Substitutions in an antibody Fv directed at a STAS domain protein

The starting design was an antibody Fv with no reliably predicted position on its target, a STAS domain-containing protein from Sphingomonadales. All structures and binding effects described here were computed, and none is an experimental observation.

Target sequence: MPTITLPPRCDRAAAEALLPEMVAGLGSGALHINARDCTQIGQAMLQLLVSARRTGDGAVIDPSDHLLETARQLGLEAELFDGVAA

Starting design: VH: EVQLVQSGAEVKKPGASVKVSCKASGYTFTKHVMHWVRQAPGQGLEWIGGIDPGSGETKYRQKFQGRVTMTADTSTSTVYMELSSLRSEDTAVYYCARENYLLSDDLFFRAIDVWGQGTLVTVSS VL: DVQVTQSPSSLSASVGDRVTITCRSSQSLDDGSVFNSLSWYLHKPGKAPQLLIYEASIRASGVPDRFSGSGSGTDFTLTISSLQPEDFATYYCMQNRYYPYTFGQGTKVEIK

This is the structural model for those sequences.
Amino acid sequence: MPTITLPPRCDRAAAEALLPEMVAGLGSGALHINARDCTQIGQAMLQLLVSARRTGDGAVIDPSDHLLETARQLGLEAELFDGVAA
Amino acid sequence: EVQLVQSGAEVKKPGASVKVSCKASGYTFTKHVMHWVRQAPGQGLEWIGGIDPGSGETKYRQKFQGRVTMTADTSTSTVYMELSSLRSEDTAVYYCARENYLLSDDLFFRAIDVWGQGTLVTVSS
Amino acid sequence: DVQVTQSPSSLSASVGDRVTITCRSSQSLDDGSVFNSLSWYLHKPGKAPQLLIYEASIRASGVPDRFSGSGSGTDFTLTISSLQPEDFATYYCMQNRYYPYTFGQGTKVEIK
């Protein structure tokens, strides 16, 4: 299971840098995305994370508090995380 | 339109408790932390604490720990702040205020962006 | 607790003046992403506080462009480029990086 670690600042540039790593990991099982260090996140990265969840073998995202709070506010919890209480 | 509407002014004696309500509208109540801030006469703004209405989790400024309780009622989209063992120095205007994540230049930033109209609590002997 | 100190405590100004208010934090507010968790508020008696600036420099929606914020780390500035009659108020900075959130003591801007 390939592992990708997100930087603290998950802006457009970070999302653009992430895309080749995601593509390189396709077909090797679900991506493991370590987002525990994420202290700021943007729209581009969120869209890319949703795409990782829907593409190939999917992804498992380990969130920071910032990512969880932002995803909750935007209604993306079920899109990004397993086991979200319904 | 996002609105926070607070309950009316209160007059209390020392040793009593007060419970101030804050009714939210115009947004998804459970997805935003609600903060409480007060201003005593002639003083600046002072943060009291906050509540996550979705989880019920609270954080309080240490000086209020043990005297303040914040609760949320999701069925009415209302947050409550109760302050007990009132003293004359608790005389203040109490505000509820919503925390939001604001989008700027592709990033989301935390800010307190909407405030209630304030509730005057007077503690007099 | 992080202390936030404003200067000056009060000032008198005329319509059209450039006004500068400073805010100093006892700890750096840089959160590691080059952005700073400091906000500016306008407060008039009998009204709710109004968000002007967040993250040191980002103008909140609907706030006139005469308001600008700058600074980083520990030192922050609110500038009103051309003071208007509706700008006579008390201004507060607030840090929201660390609990408890803390405010400056306020700066009262009065008509000269």

The prefixes H: and L: mark the antibody's heavy and light chains, and unprefixed residues belong to the target. Numbering is sequential along each chain.

Variant 1. H:D106S and H:F108E removed a carboxylate from CDR-H3 and replaced a nearby aromatic ring with an acid. The variant ranked worse than the start. Neither design could be placed reliably, and the two effects could not be separated.

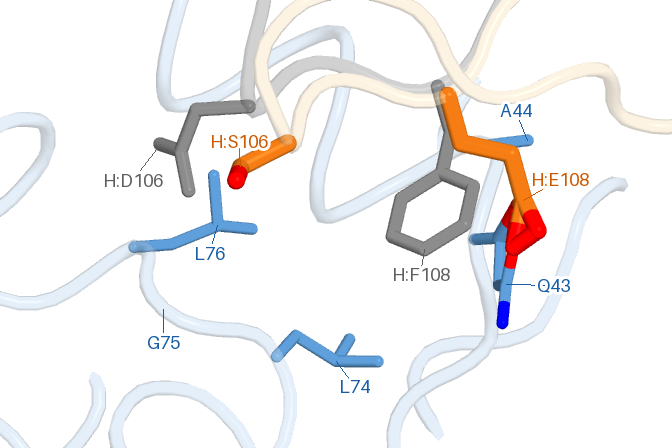
H:D106S and H:F108E near Q43, A44 and L74, with the old binder overlaid on the new pose (old side chains gray, new orange, target residues blue). Only one of the repeated predictions is pictured each time, with dashes for its possible hydrogen bonds; only those that persist from model to model count as bonds in the text.

Variant 2. H:H32E put an acid in place of a CDR-H1 histidine whose contacts were undefined. Computed binding went down, and the pose remained too uncertain to suggest why.

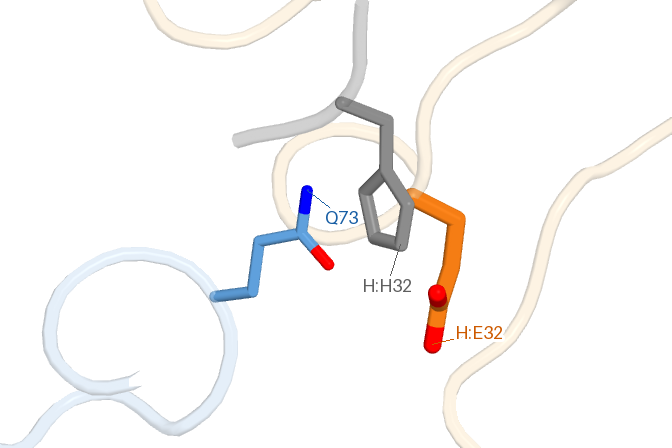
H:H32E beside target Q73.

Variant 3. H:N100Y exchanged a small amide in CDR-H3 for a bulky phenol. It was predicted to be deleterious, with no dependable interface before or after to explain the result.

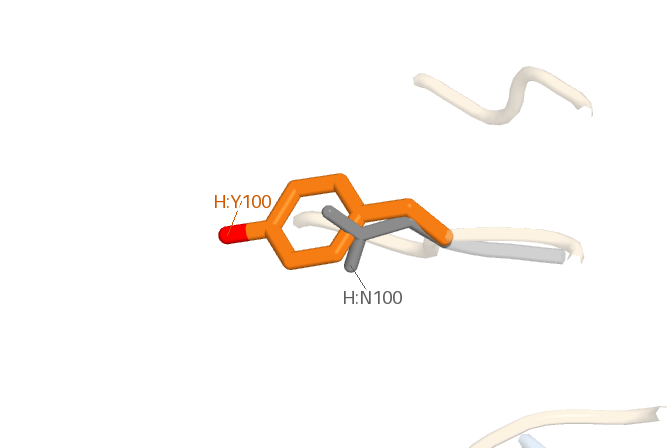
H:N100Y, with the old binder overlaid on the new pose and no target residue close enough to draw.

Variant 4. H:Y101V and H:L107F removed one aromatic ring from CDR-H3 and introduced another. The pair scored below the start, and the binding mode stayed unresolved.

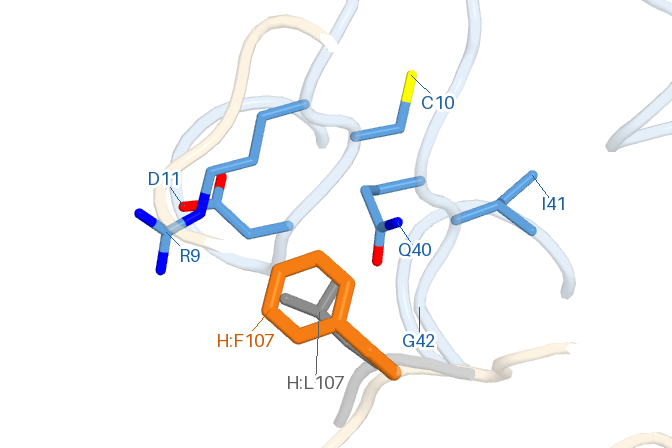
H:L107F near target D11, Q40 and I41.

Variant 5. H:L107F and H:F108Q moved a CDR-H3 phenylalanine one position earlier, leaving a polar amide behind. This variant was expected to be a weaker binder. It too lacked a clear pose, and the start remained the best design so far.

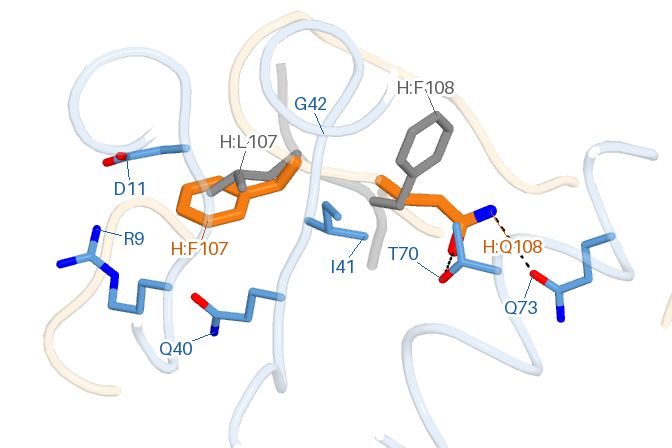
H:L107F and H:F108Q near target D11, Q40, I41 and T70.

Variant 6. H:K31Q replaced a CDR-H1 lysine, which had no assignable contacts, with a neutral amide. The variant ranked better and was carried forward. The Fv now adopted a defined pose, with H:Q31 resting against Q73 in a target helix. Glutamine may have fitted this polar surface better than lysine, although that need not imply that charge was the obstacle.

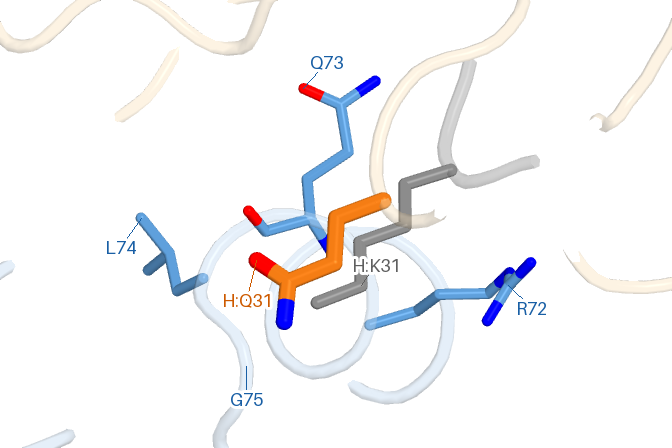
H:K31Q beside target R72, Q73, L74 and G75.

Variant 7. H:D52S altered a CDR-H2 aspartate that formed a salt bridge with R72. Computed binding fell sharply relative to the best design so far, and the pose became uncertain. Serine cannot supply a countercharge to arginine, so the ion pair was probably an important anchor.

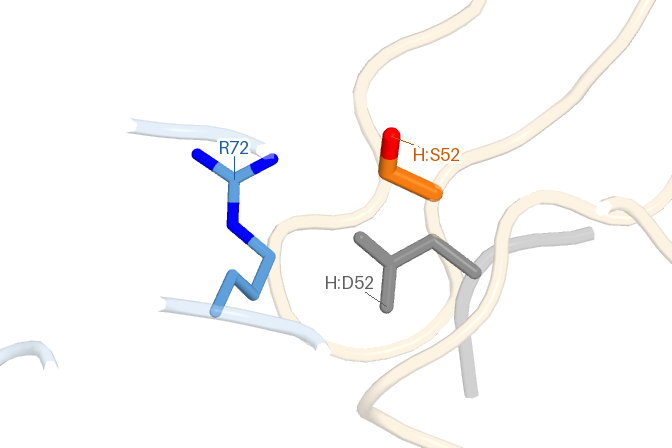
H:D52S beside target R72.

Variant 8. H:Q31Y placed an aromatic ring where glutamine had lain against Q73. It was predicted to be neutral and was not retained. The tyrosine contacted Q73 and G75, while H:Y101 gained contact with target H66 and L:F35 with R9. The broader footprint apparently brought no net advantage.

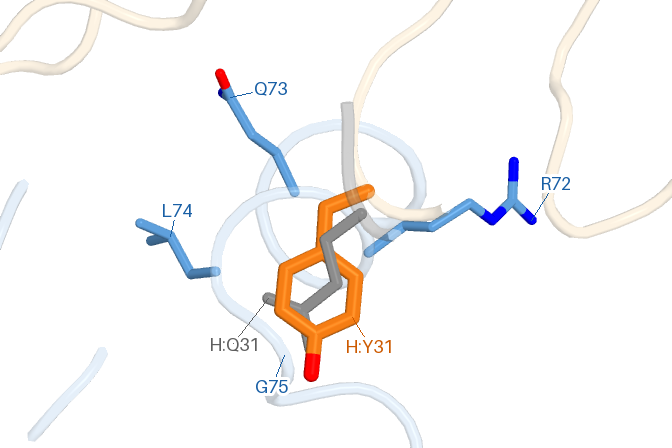
H:Q31Y beside target R72, Q73, L74 and G75.

Variant 9. H:H32E was tested again, now in the H:K31Q background, where the histidine lay against Q73. The variant scored far below the best design so far and lost its defined pose. A flexible, charged glutamate was probably a poor replacement for the flat imidazole ring next to the target's amide.

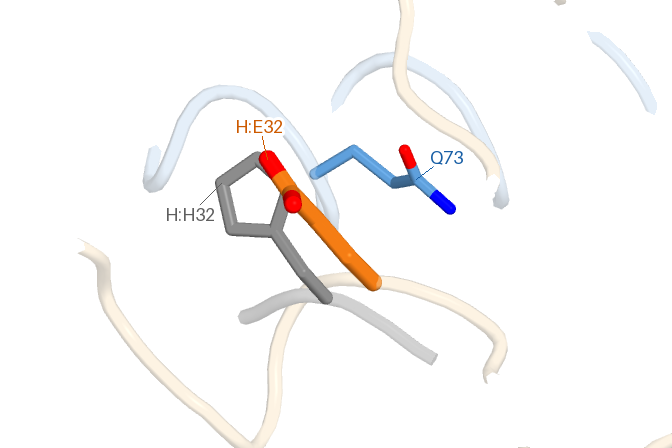
H:H32E with target Q73.

Variant 10. H:Y101V and H:L107F were also repeated in this background. H:Y101 had hydrogen-bonded to E69, contacted T70 and Q73, and made a backbone hydrogen bond to Q73, while H:L107 had nestled against loop residues D11, Q40 and I41. The pair was predicted to be strongly deleterious. No reliable pose remained. Phenylalanine may have crowded the target loops, but this variant did not isolate either substitution.

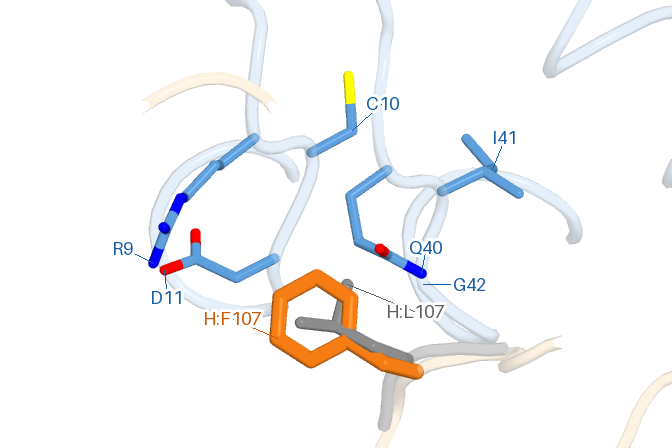
H:L107F among target R9 to D11 and Q40 to G42.

Variant 11. H:F109I changed a CDR-H3 phenylalanine that only grazed Q40. The variant ranked far worse and could not be placed reliably. So slight a contact did not explain the loss; the ring may instead have supported the shape of CDR-H3.

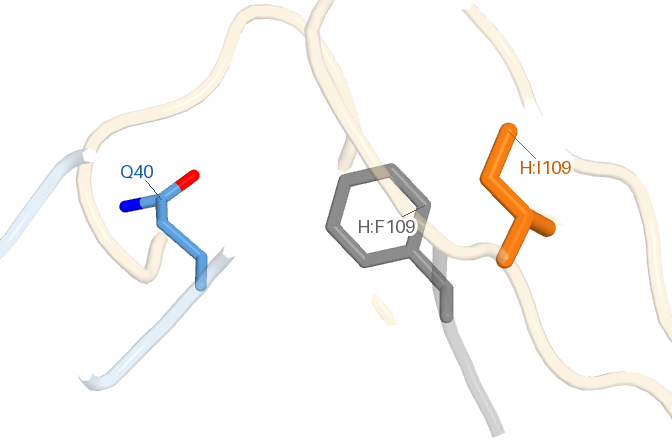
H:F109I near target Q40.

Variant 12. H:L107N put an amide of similar size in place of the leucine that met D11, Q40 and I41. The result was expected to be a much weaker binder, and its pose was undefined. The site probably depended on nonpolar packing, as burying an amide is costly without suitable hydrogen-bond partners.

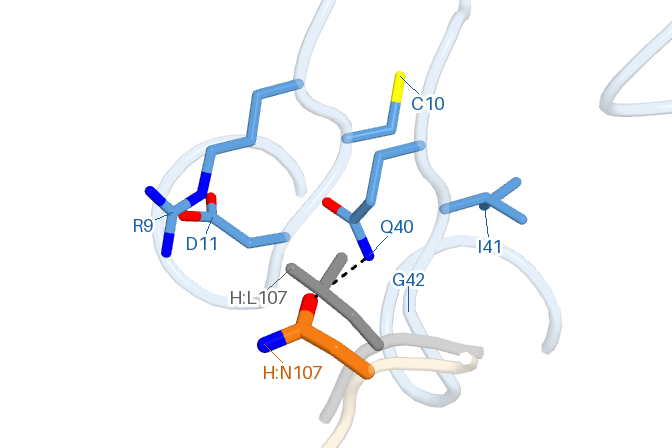
H:L107N near target D11, Q40 and I41.

Variant 13. H:G54R in CDR-H2 was combined with H:Y101V. The glycine had only brushed R72, whereas the tyrosine had engaged E69, T70 and Q73. Computed binding went up, and both substitutions were kept. H:R54 formed a salt bridge with E77 and lay against R72 despite their like charges. H:V101 gave up the hydrogen bond to E69, preserved the backbone bond to Q73 and contacted Q73 and L74. Elsewhere, H:Q31 loosened from Q73, H:R110 lost its salt bridge with E69, and H:E99 approached that same acid. The new ion pair and valine's nonpolar contact with L74 may together have outweighed these costs, though their shares were unresolved.

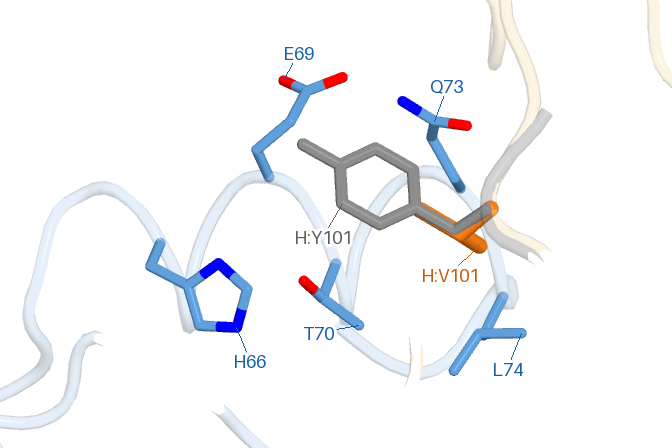
H:Y101V near target E69, T70, Q73 and L74.

Variant 14. H:Q31R replaced a glutamine that by now made only marginal contact with R72, Q73 and G75. The variant scored above the best design so far and succeeded it. Arginine packed against all three residues, although H:D106 lost a salt bridge with R12. Since H:R31 formed no ion pair, and lysine had fared poorly in the earlier background, its reach and broad guanidinium group probably mattered more than its charge.

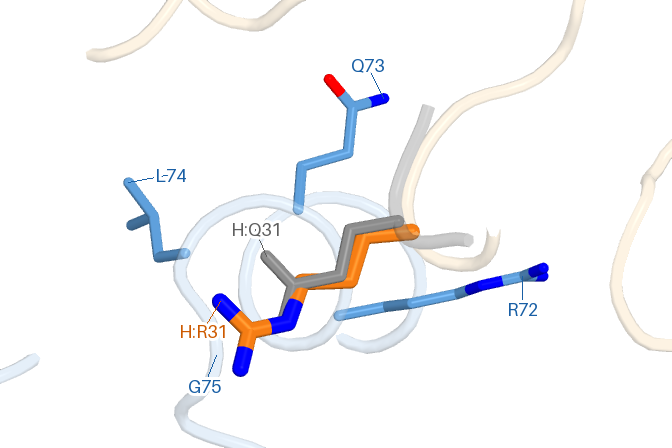
H:Q31R beside target R72, Q73, L74 and G75.

Variant 15. H:V33W enlarged a CDR-H1 valine that had no persistent target contact. Computed binding was essentially unchanged, and valine was retained. The tryptophan only skimmed E69 and R72, suggesting that there was room for the ring but little for it to grip.

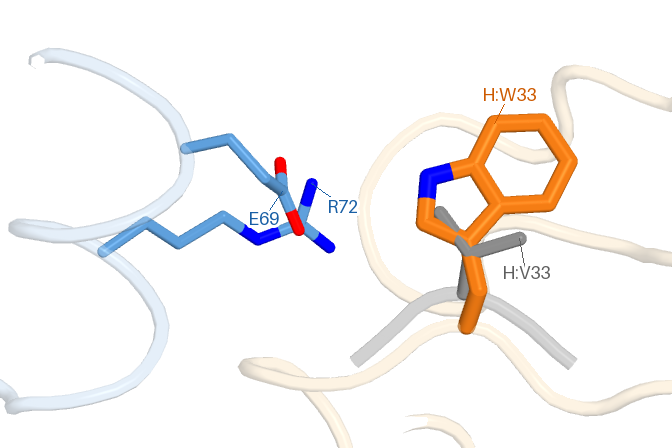
H:V33W near target E69 and R72.

Variant 16. H:R54I put a branched hydrocarbon in place of the arginine that paired with E77 and leaned on R72. The variant ranked worse and was set aside. Isoleucine scarcely reached R72, and H:R31 also lost its packing there, although H:D106 regained its salt bridge with R12. The pairing with E77 and the packing around R72 were probably worth more than relief from like-charge repulsion.

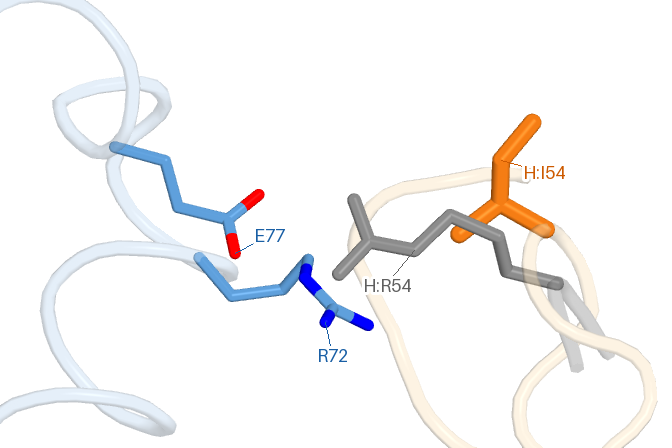
H:R54I near target R72 and E77.

The best design overall was variant 14, which differed from the start by H:K31R, H:G54R and H:Y101V. It ranked far better than the start and had a confidently predicted interface.

Final design: VH: EVQLVQSGAEVKKPGASVKVSCKASGYTFTRHVMHWVRQAPGQGLEWIGGIDPRSGETKYRQKFQGRVTMTADTSTSTVYMELSSLRSEDTAVYYCARENVLLSDDLFFRAIDVWGQGTLVTVSS VL: DVQVTQSPSSLSASVGDRVTITCRSSQSLDDGSVFNSLSWYLHKPGKAPQLLIYEASIRASGVPDRFSGSGSGTDFTLTISSLQPEDFATYYCMQNRYYPYTFGQGTKVEIK

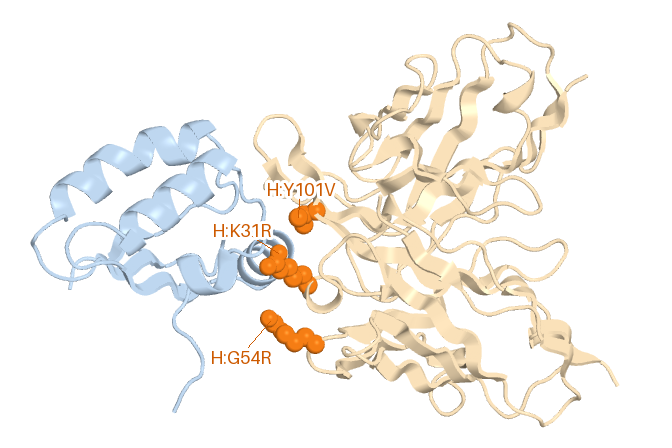
The final complex, with the target pale blue, the binder pale orange and the side chains that differ from the start as orange spheres.

The predictions favored a binder that engaged two parts of the target. On the largely helical stretch from T70 to E77, they favored an acid at H:52 to pair with R72, histidine at H:32 to pack and hydrogen-bond with Q73, and long arginine side chains at H:31 and H:54, the latter reaching E77. Valine at H:101 sat against T70, Q73 and L74, but was favored only in combination with H:R54. Backbone hydrogen bonds from H:T30 to R72 and from H:V101 to Q73 completed this patch.

Around the loops containing D11 and Q40, the predictions favored the original CDR-H3 residues. H:D106 hydrogen-bonded to the backbone of R12, Q43 and A44, and the aliphatic H:L107 covered D11 and Q40. The aromatic H:F108 contacted G42, Q43, L46, T70 and L74 while pairing its backbone with I41. H:L103 and L:F35 added contacts with Q43 and Q40, respectively.

The changes to avoid, by these predictions, were removal of the acid at H:52, an acid at H:32, a polar amide at H:107, and isoleucine at H:54 or H:109. Tyrosine at H:100 was disfavored in the starting background, and H:L107F and replacements of H:D106 or H:F108 were disfavored in the pairs tested. Added aromatic bulk at H:31 or H:33 brought no computed gain.